The starting design was a 64-residue, three-helix minibinder, set against a fibronectin type-III domain-containing protein from Labilithrix luteola.

The target: MAACSSDSKPTDPIPASDAGNTEQTGNEADAGAEEDAESDAGKALAAPTITMVMKMAGGLHVTWTNNERDCDAIEGERKTKGTPGTDWAVVFTVPDGTVDNKHDAPLQAGTTYTYRLRCKKGADYSPYSNEMSGTP

The starting binder: DDDDFYDYIFRLLRRAKRRYRRSGGFSRAEFDYYRRYFYYYFKRRGINVDEEEVYEFLLRYFAA

Folding the sequences together gives this model.
């Protein structure tokens, strides 16, 4: 009993809008990849963009947009705000550069923490992201 | 470790956000459905949240 028929019809659903735009990029080839972007083999990795740092479940949940397609990992640093001498410390490394969120807990309620992230690819790092703070 | 739980939850959240953007927003009832749905998911996993934390997170996540 293969009642899979209605689901099997998604073939045409995506209208041209996405296909048109996304597709056309594929083939600027381009002048033979003449573009310098390609010859910029040492092009810097793009930093992630933090979108939220929100109180949840005894800590803070951090979300971001990945701006680099080729990250191996996302490294997150945190510092405590308002305390002289506090330094950034790595508090997580997500070993899948496509992941876009991480929960950081437990944290001290009432203390404000600031985050910054970077994309890691091999031995290379992007610049740091924007900074964003939250208070659990 | 809750990383796999958050990975699963965010797959569902990304799907819901795509519907949010495609529809131009959620009705109050639709938003309340997702709030309750995700709240019970946290509770079922044994993660201590309150419903207001889930509410504010969803408001911000869908608008971002």

Every structure and outcome here was computed, and none was measured.

The binder lay across the target's strands. From helix 1, Y6 rested on target H61 and H103, and F10 on target H61, T63 and N101, while D3 and R14 formed salt bridges with target K102 and D100. From helix 3, F57, R60 and Y61 together covered the target's methionine patch of M52, M54 and M56, and E53 hydrogen-bonded to the backbone of target A57. Binder F42 and V49 added contacts with target M56 and A57, respectively.

Each step altered the best design so far, which I'll call the parent.

## Step 1: F10M, E56Y

With F10M and E56Y, the design ranked far worse. A flexible chain replaced the ring lying on target H61, T63 and N101, and a bulky tyrosine replaced a glutamate that only grazed target M54. The variant could not be placed reliably, and either substitution might have been responsible.

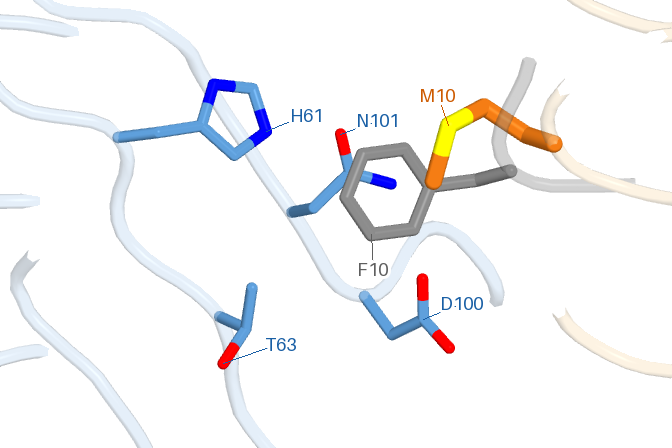
F10M overlaid on the parent's pose, with the old side chain gray, the new one orange, and target H61, T63, D100 and N101 blue. Here and below, any dashes link polar atoms that lie close in one sampled model; the text follows the consensus of the predictions, so the two can differ.

## Step 2: F10I, R14K, N48P

Together, F10I, R14K and N48P were predicted to destabilize the complex greatly. The binder shifted: I10 met target V99 and N101, K14 lay against target T98 without bridging to D100, and loop position 48 still just brushed target A57. Binder D3 also lost target K102, so the loss of both salt bridges plausibly contributed.

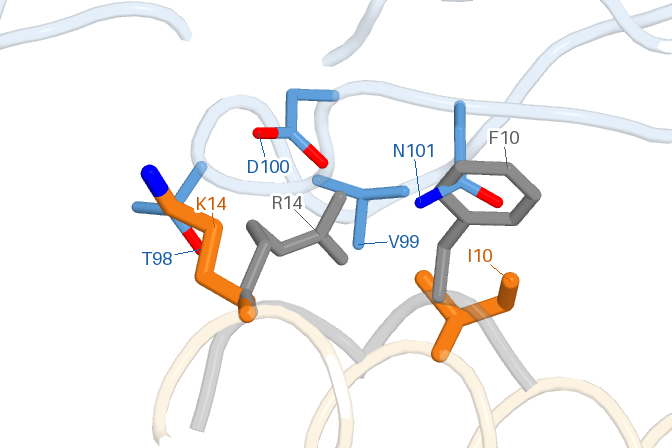
F10I and R14K near target T98, V99, D100 and N101, with the parent overlaid on the new pose.

## Step 3: E53D, Y61G

E53D and Y61G made binding far less likely, by the model, and no dependable pose emerged. The shorter aspartate may have fallen short of the backbone of target A57, while glycine removed a ring from target M52 and could have loosened helix 3.

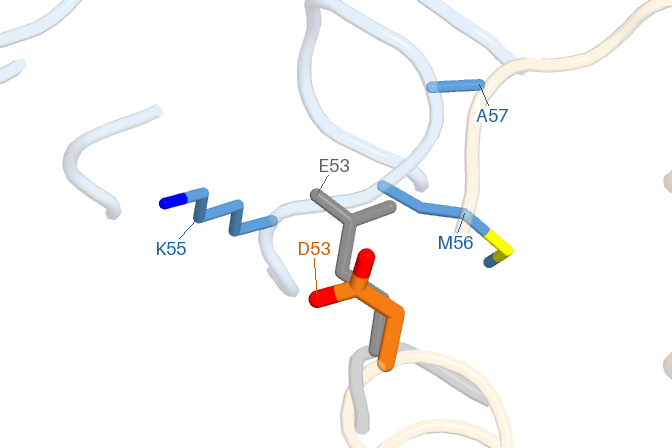
E53D overlaid on the parent's pose, beside target K55, M56 and A57.

## Step 4: D7N, R14K, K17R

The design with D7N, R14K and K17R ranked better and became the parent. In a shifted pose, K14 kept the salt bridge to target D100 and also packed against it. N7 grazed target V99 and N101, and R17 made no lasting contact. Removing a negative charge near that acidic target residue may have helped, though no substitution was tested alone.

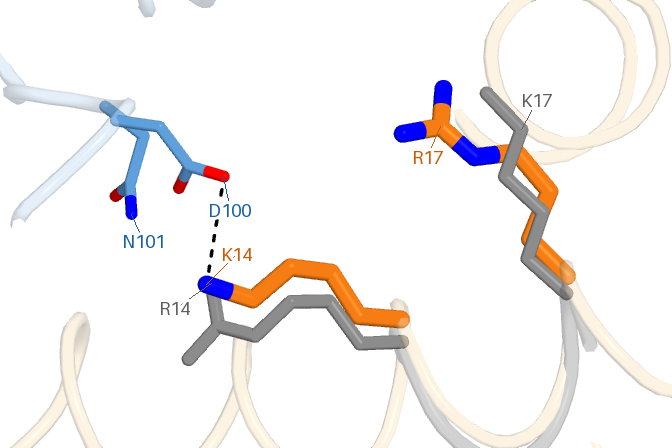
R14K and K17R, with target D100 and N101.

## Step 5: F10Y, F42W, F57W

F10Y, F42W and F57W gave a design predicted to bind far worse. All three enlarged phenylalanines that had rested on the target's methionines or around its H61. No trustworthy pose remained, perhaps because the larger, more polar rings no longer fitted together.

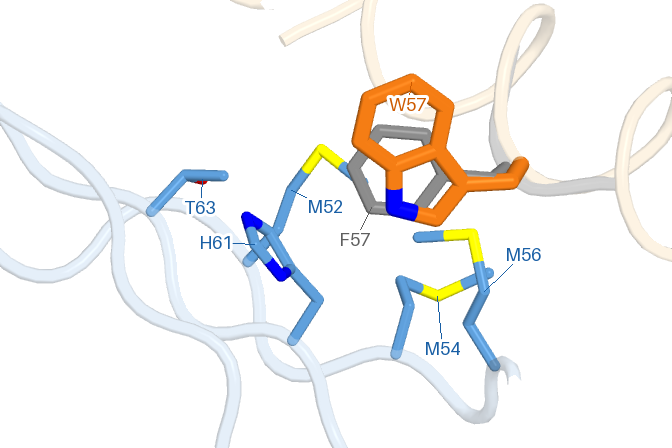
F57W overlaid on the parent's pose, among target M52, M54, M56, H61 and T63.

## Step 6: R60K, A64Q

R60K and A64Q were predicted to stabilize the complex, and both were kept. K60 covered target M52 and M54 as arginine had, presumably with its hydrocarbon stem, and Q64 reached target M52, which alanine had not. As the pose moved, binder F57 regained target T63, and Y33 met target P13 and the backbone of D12. Broader coverage may explain the gain.

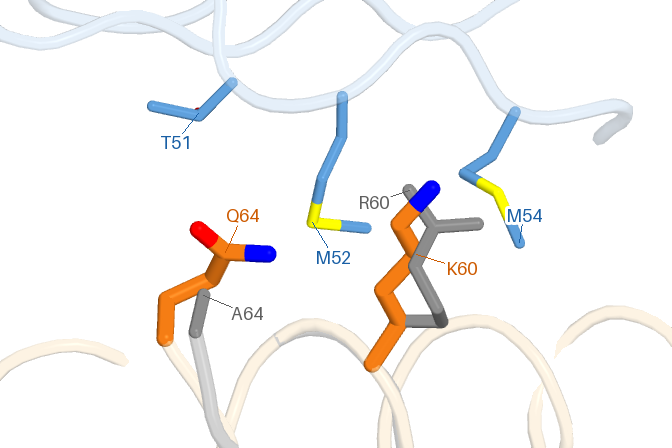
R60K and A64Q near target T51, M52 and M54, with the parent overlaid on the new pose.

## Step 7: Y6F, E53R

After Y6F and E53R, the design ranked far worse. F6 still lay on both target histidines, but R53 moved to target M54, giving up the hydrogen bond to A57. Binder F57 also slipped off target H61 and T63. Arginine's side chain cannot accept a hydrogen bond as glutamate's does, making it the likelier culprit.

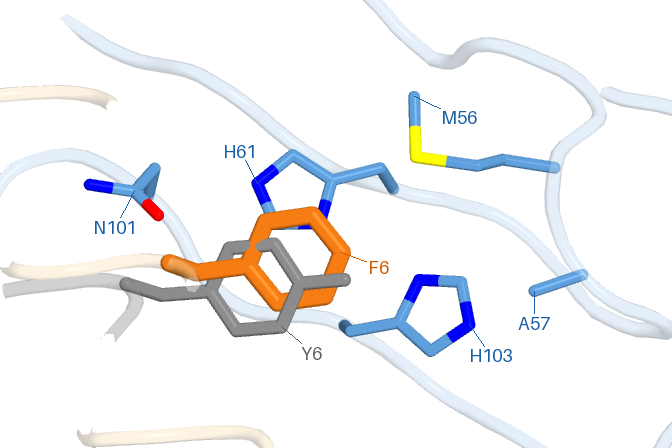
Y6F, with target M56, A57, H61, N101 and H103.

## Step 8: D2E, L12K, R21K

D2E, L12K and R21K left the ranking about the same, so the parent stayed. Binder K12 formed a salt bridge with target D12, E2 grazed target H103, and K21 made no lasting contact. The new charge pair brought no evident benefit, possibly because water competes well for such charges.

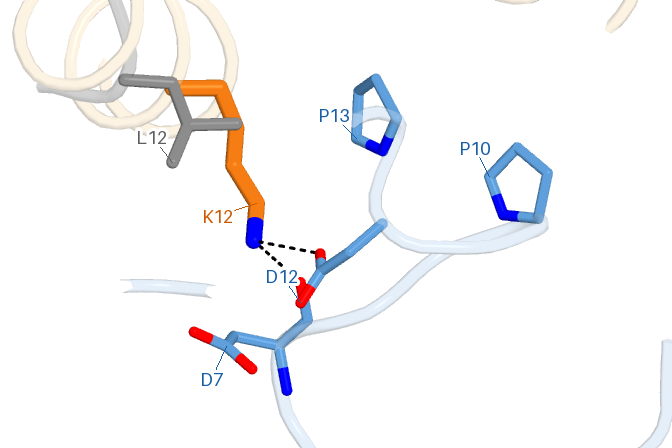
Binder L12K, with target D7, P10, D12 and P13.

## Step 9: A16L, Y34D

By the model, A16L and Y34D made binding more likely, and both were carried forward. Neither new side chain held the target. Helix 2 let go of target D12 and P13, while binder Q64 gained a hydrogen bond to the backbone of target T51. The contacts did not clearly explain the improvement.

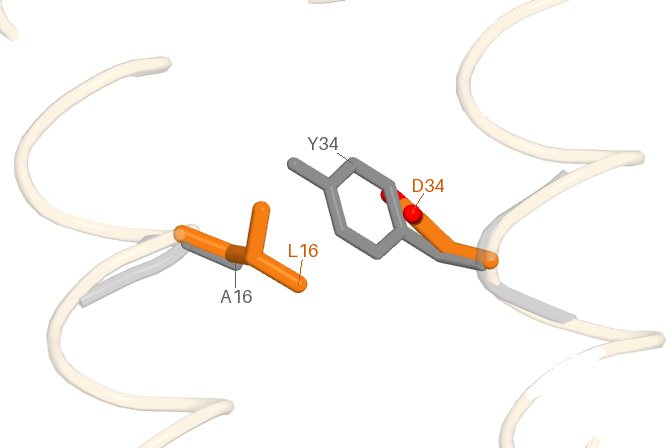
Y34D and A16L, with the parent overlaid on the new pose and no target residue close enough to draw.

## Step 10: F10I, Y33R

The variant carrying F10I and Y33R was predicted to bind worse. I10 kept target N101 but lost the ring's contacts with H61 and T63, and position 33 stayed off the interface. Binder F57 also lost target T63. New hydrogen bonds, from N7 to target N101 and Q64 to target T51, apparently did not compensate.

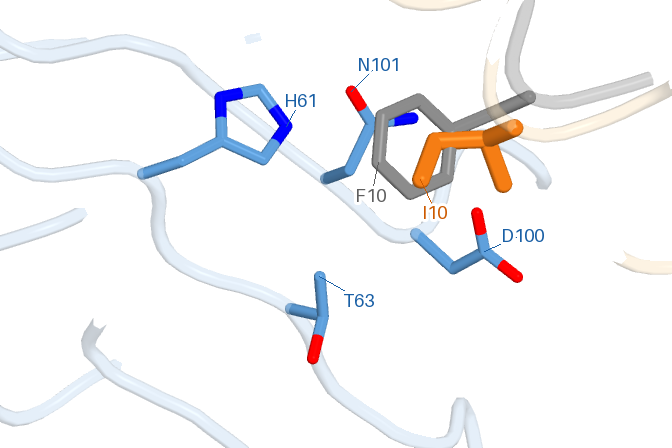
F10I, with target H61, T63, D100 and N101.

## Step 11: Y6S, F57L, Q64S

A large destabilization was predicted for Y6S, F57L and Q64S. All three side chains shrank, removing one ring from the target's histidines, another from its methionines, and the glutamine that reached target T51 and M52. That lost surface probably explains why no reliable pose was found.

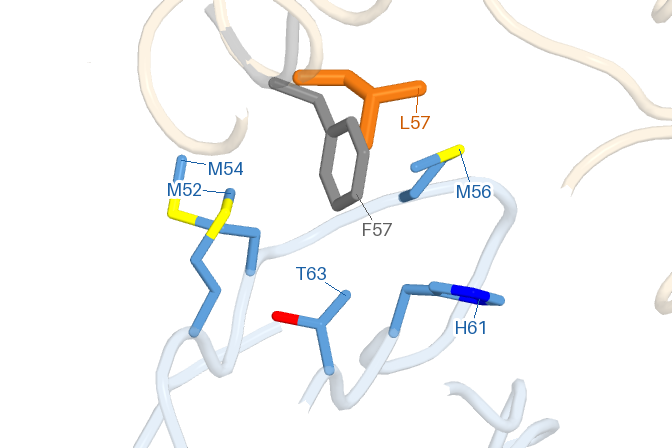
F57L overlaid on the parent's pose, among target M52, M54, M56, H61 and T63.

## Step 12: F10W, S23Y, N48D

Combining F10W, S23Y and N48D produced a design that ranked far worse. W10 touched the same target residues as phenylalanine, Y23 made no lasting contact, and D48 only skimmed target A57. The binder shifted, gaining target P10 and D12 while its V49 left target A57. The bigger ring may have displaced it, but the contacts hardly explained so large a drop.

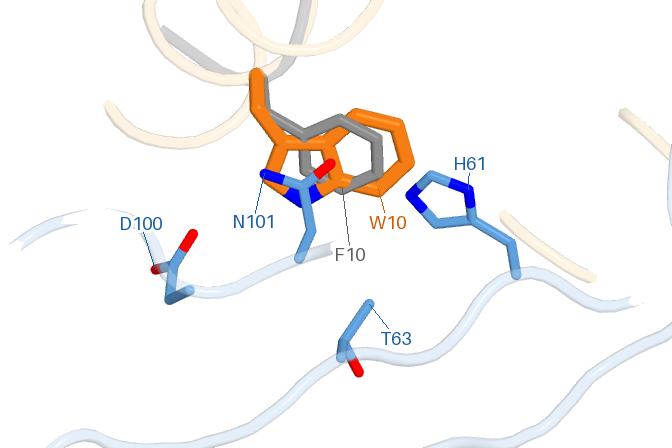
F10W near target H61, T63, D100 and N101, with the parent overlaid on the new pose.

## Step 13: F10L, R22M

With F10L and R22M, the model found binding far less likely and settled on no convincing pose. Binder R22 had made no lasting contact, so suspicion fell on leucine, whose shape may have fitted poorly against target H61, T63 and N101.

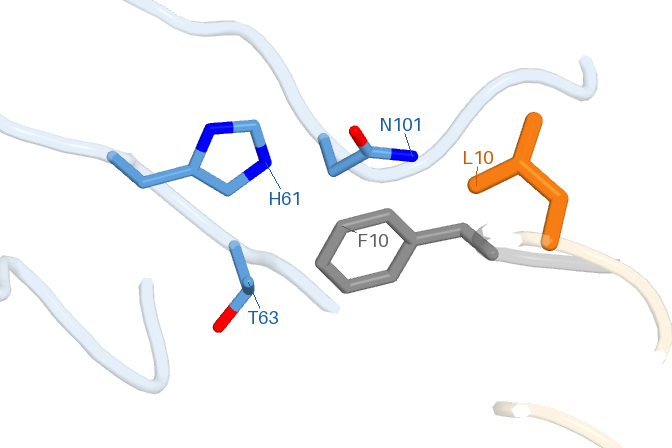
F10L overlaid on the parent's pose, beside target H61, T63 and N101.

## Step 14: R21N, E53A

R21N and E53A were predicted to destabilize the complex. Position 21 stayed clear of the target. Binder E53 had lain along target K55 and M56 and hydrogen-bonded to A57, whereas alanine merely brushed K55. This again suggested that glutamate's reach and carboxylate mattered.

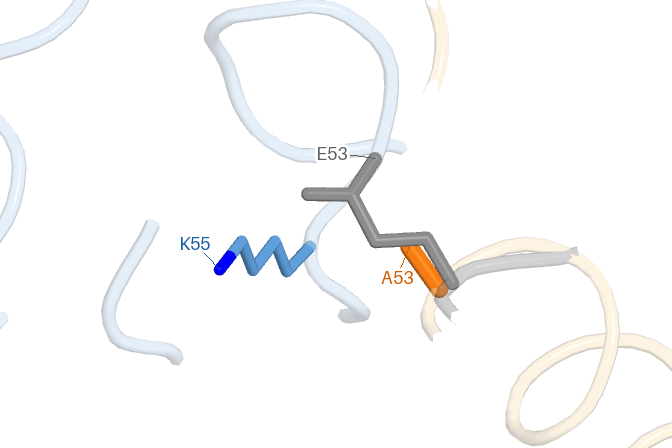
E53A near target K55, with the parent overlaid on the new pose.

## Step 15: D2E, F10I, Y61F

D2E, F10I and Y61F together ranked better, giving a new parent. E2 packed against target H103, and F61 kept target M52 without needing a hydroxyl. Binder Y6 and N7 gained hydrogen bonds to target H103 and N101. I10 touched only target N101, just as in step 10, so the opposite outcomes probably came from the accompanying substitutions.

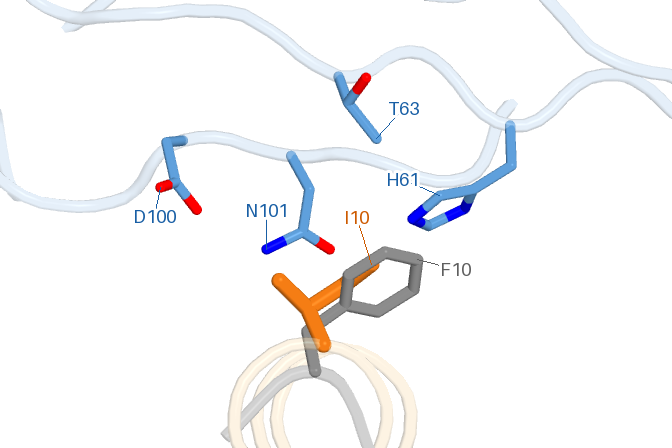
F10I near target H61, T63, D100 and N101, with the parent overlaid on the new pose.

## Step 16: F57D, F61R

The design with F57D and F61R was predicted to bind far worse, and it could not be placed with confidence. Two rings on the target's methionine patch had become charged groups, which are costly to bury and probably suited that greasy surface poorly.

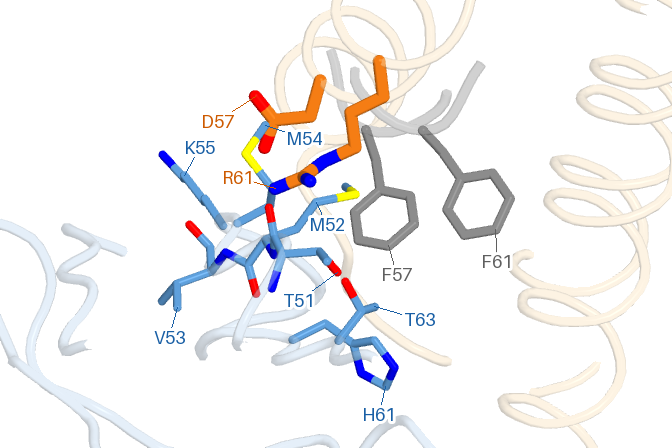
F57D and F61R overlaid on the parent's pose, near target residues including M52, M54, H61 and T63.

## Step 17: L16I, K60R

L16I and K60R made little difference to the ranking and were not kept. Position 16 remained off the interface, and despite a shifted pose R60 covered target M52 and M54 as lysine had. Either long side chain seemed acceptable, hinting that step 6 owed more to A64Q.

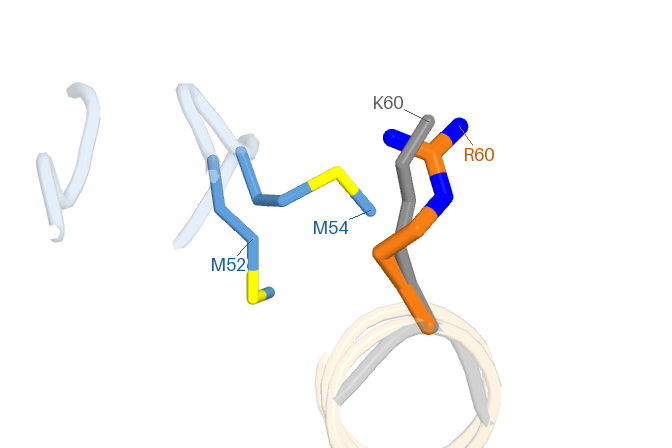
K60R near target M52 and M54, with the parent overlaid on the new pose.

## What the predictions favored

The best design came from step 15 and ranked far better than the start, with a confidently predicted interface. It carried D2E, D7N, F10I, R14K, A16L, K17R, Y34D, R60K, Y61F and A64Q.

Its sequence: DEDDFYNYIIRLLKRLRRRYRRSGGFSRAEFDYDRRYFYYYFKRRGINVDEEEVYEFLLKFFAQ

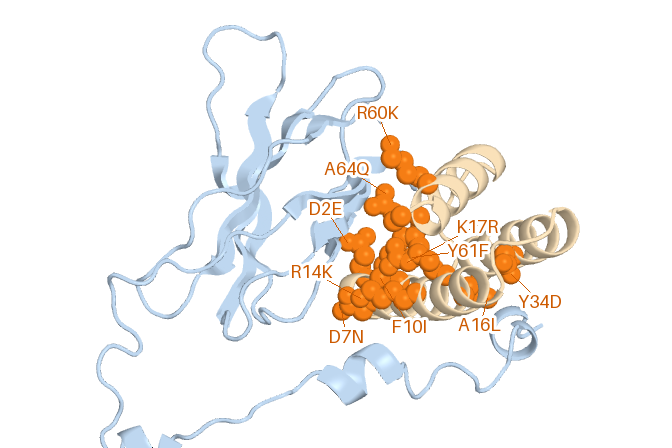
The final complex, with the target pale blue, the binder pale orange, and side chains that differ from the start as orange spheres.

So what did this target want? The predictions favored nonpolar cover for its methionines: phenylalanine at binder positions 42 and 57, an aromatic ring at 61, lysine or arginine at 60, and glutamine at 64. Alongside, they favored binder E53 reaching the backbone of target A57. Designs with aspartate, arginine or alanine there all ranked lower.

On helix 1, they favored Y6 against the target's histidines, E2 on target H103, N7 bonded to target N101, and D3 and K14 paired with target K102 and D100. Position 10 took phenylalanine or, in suitable company, isoleucine.

Substitutions always came in groups, so these preferences remain inferences. Still, the predictions argued against designs that enlarged or stripped several interface rings at once, replaced the rings on the methionine patch with charges, or gave up the glutamate at binder position 53.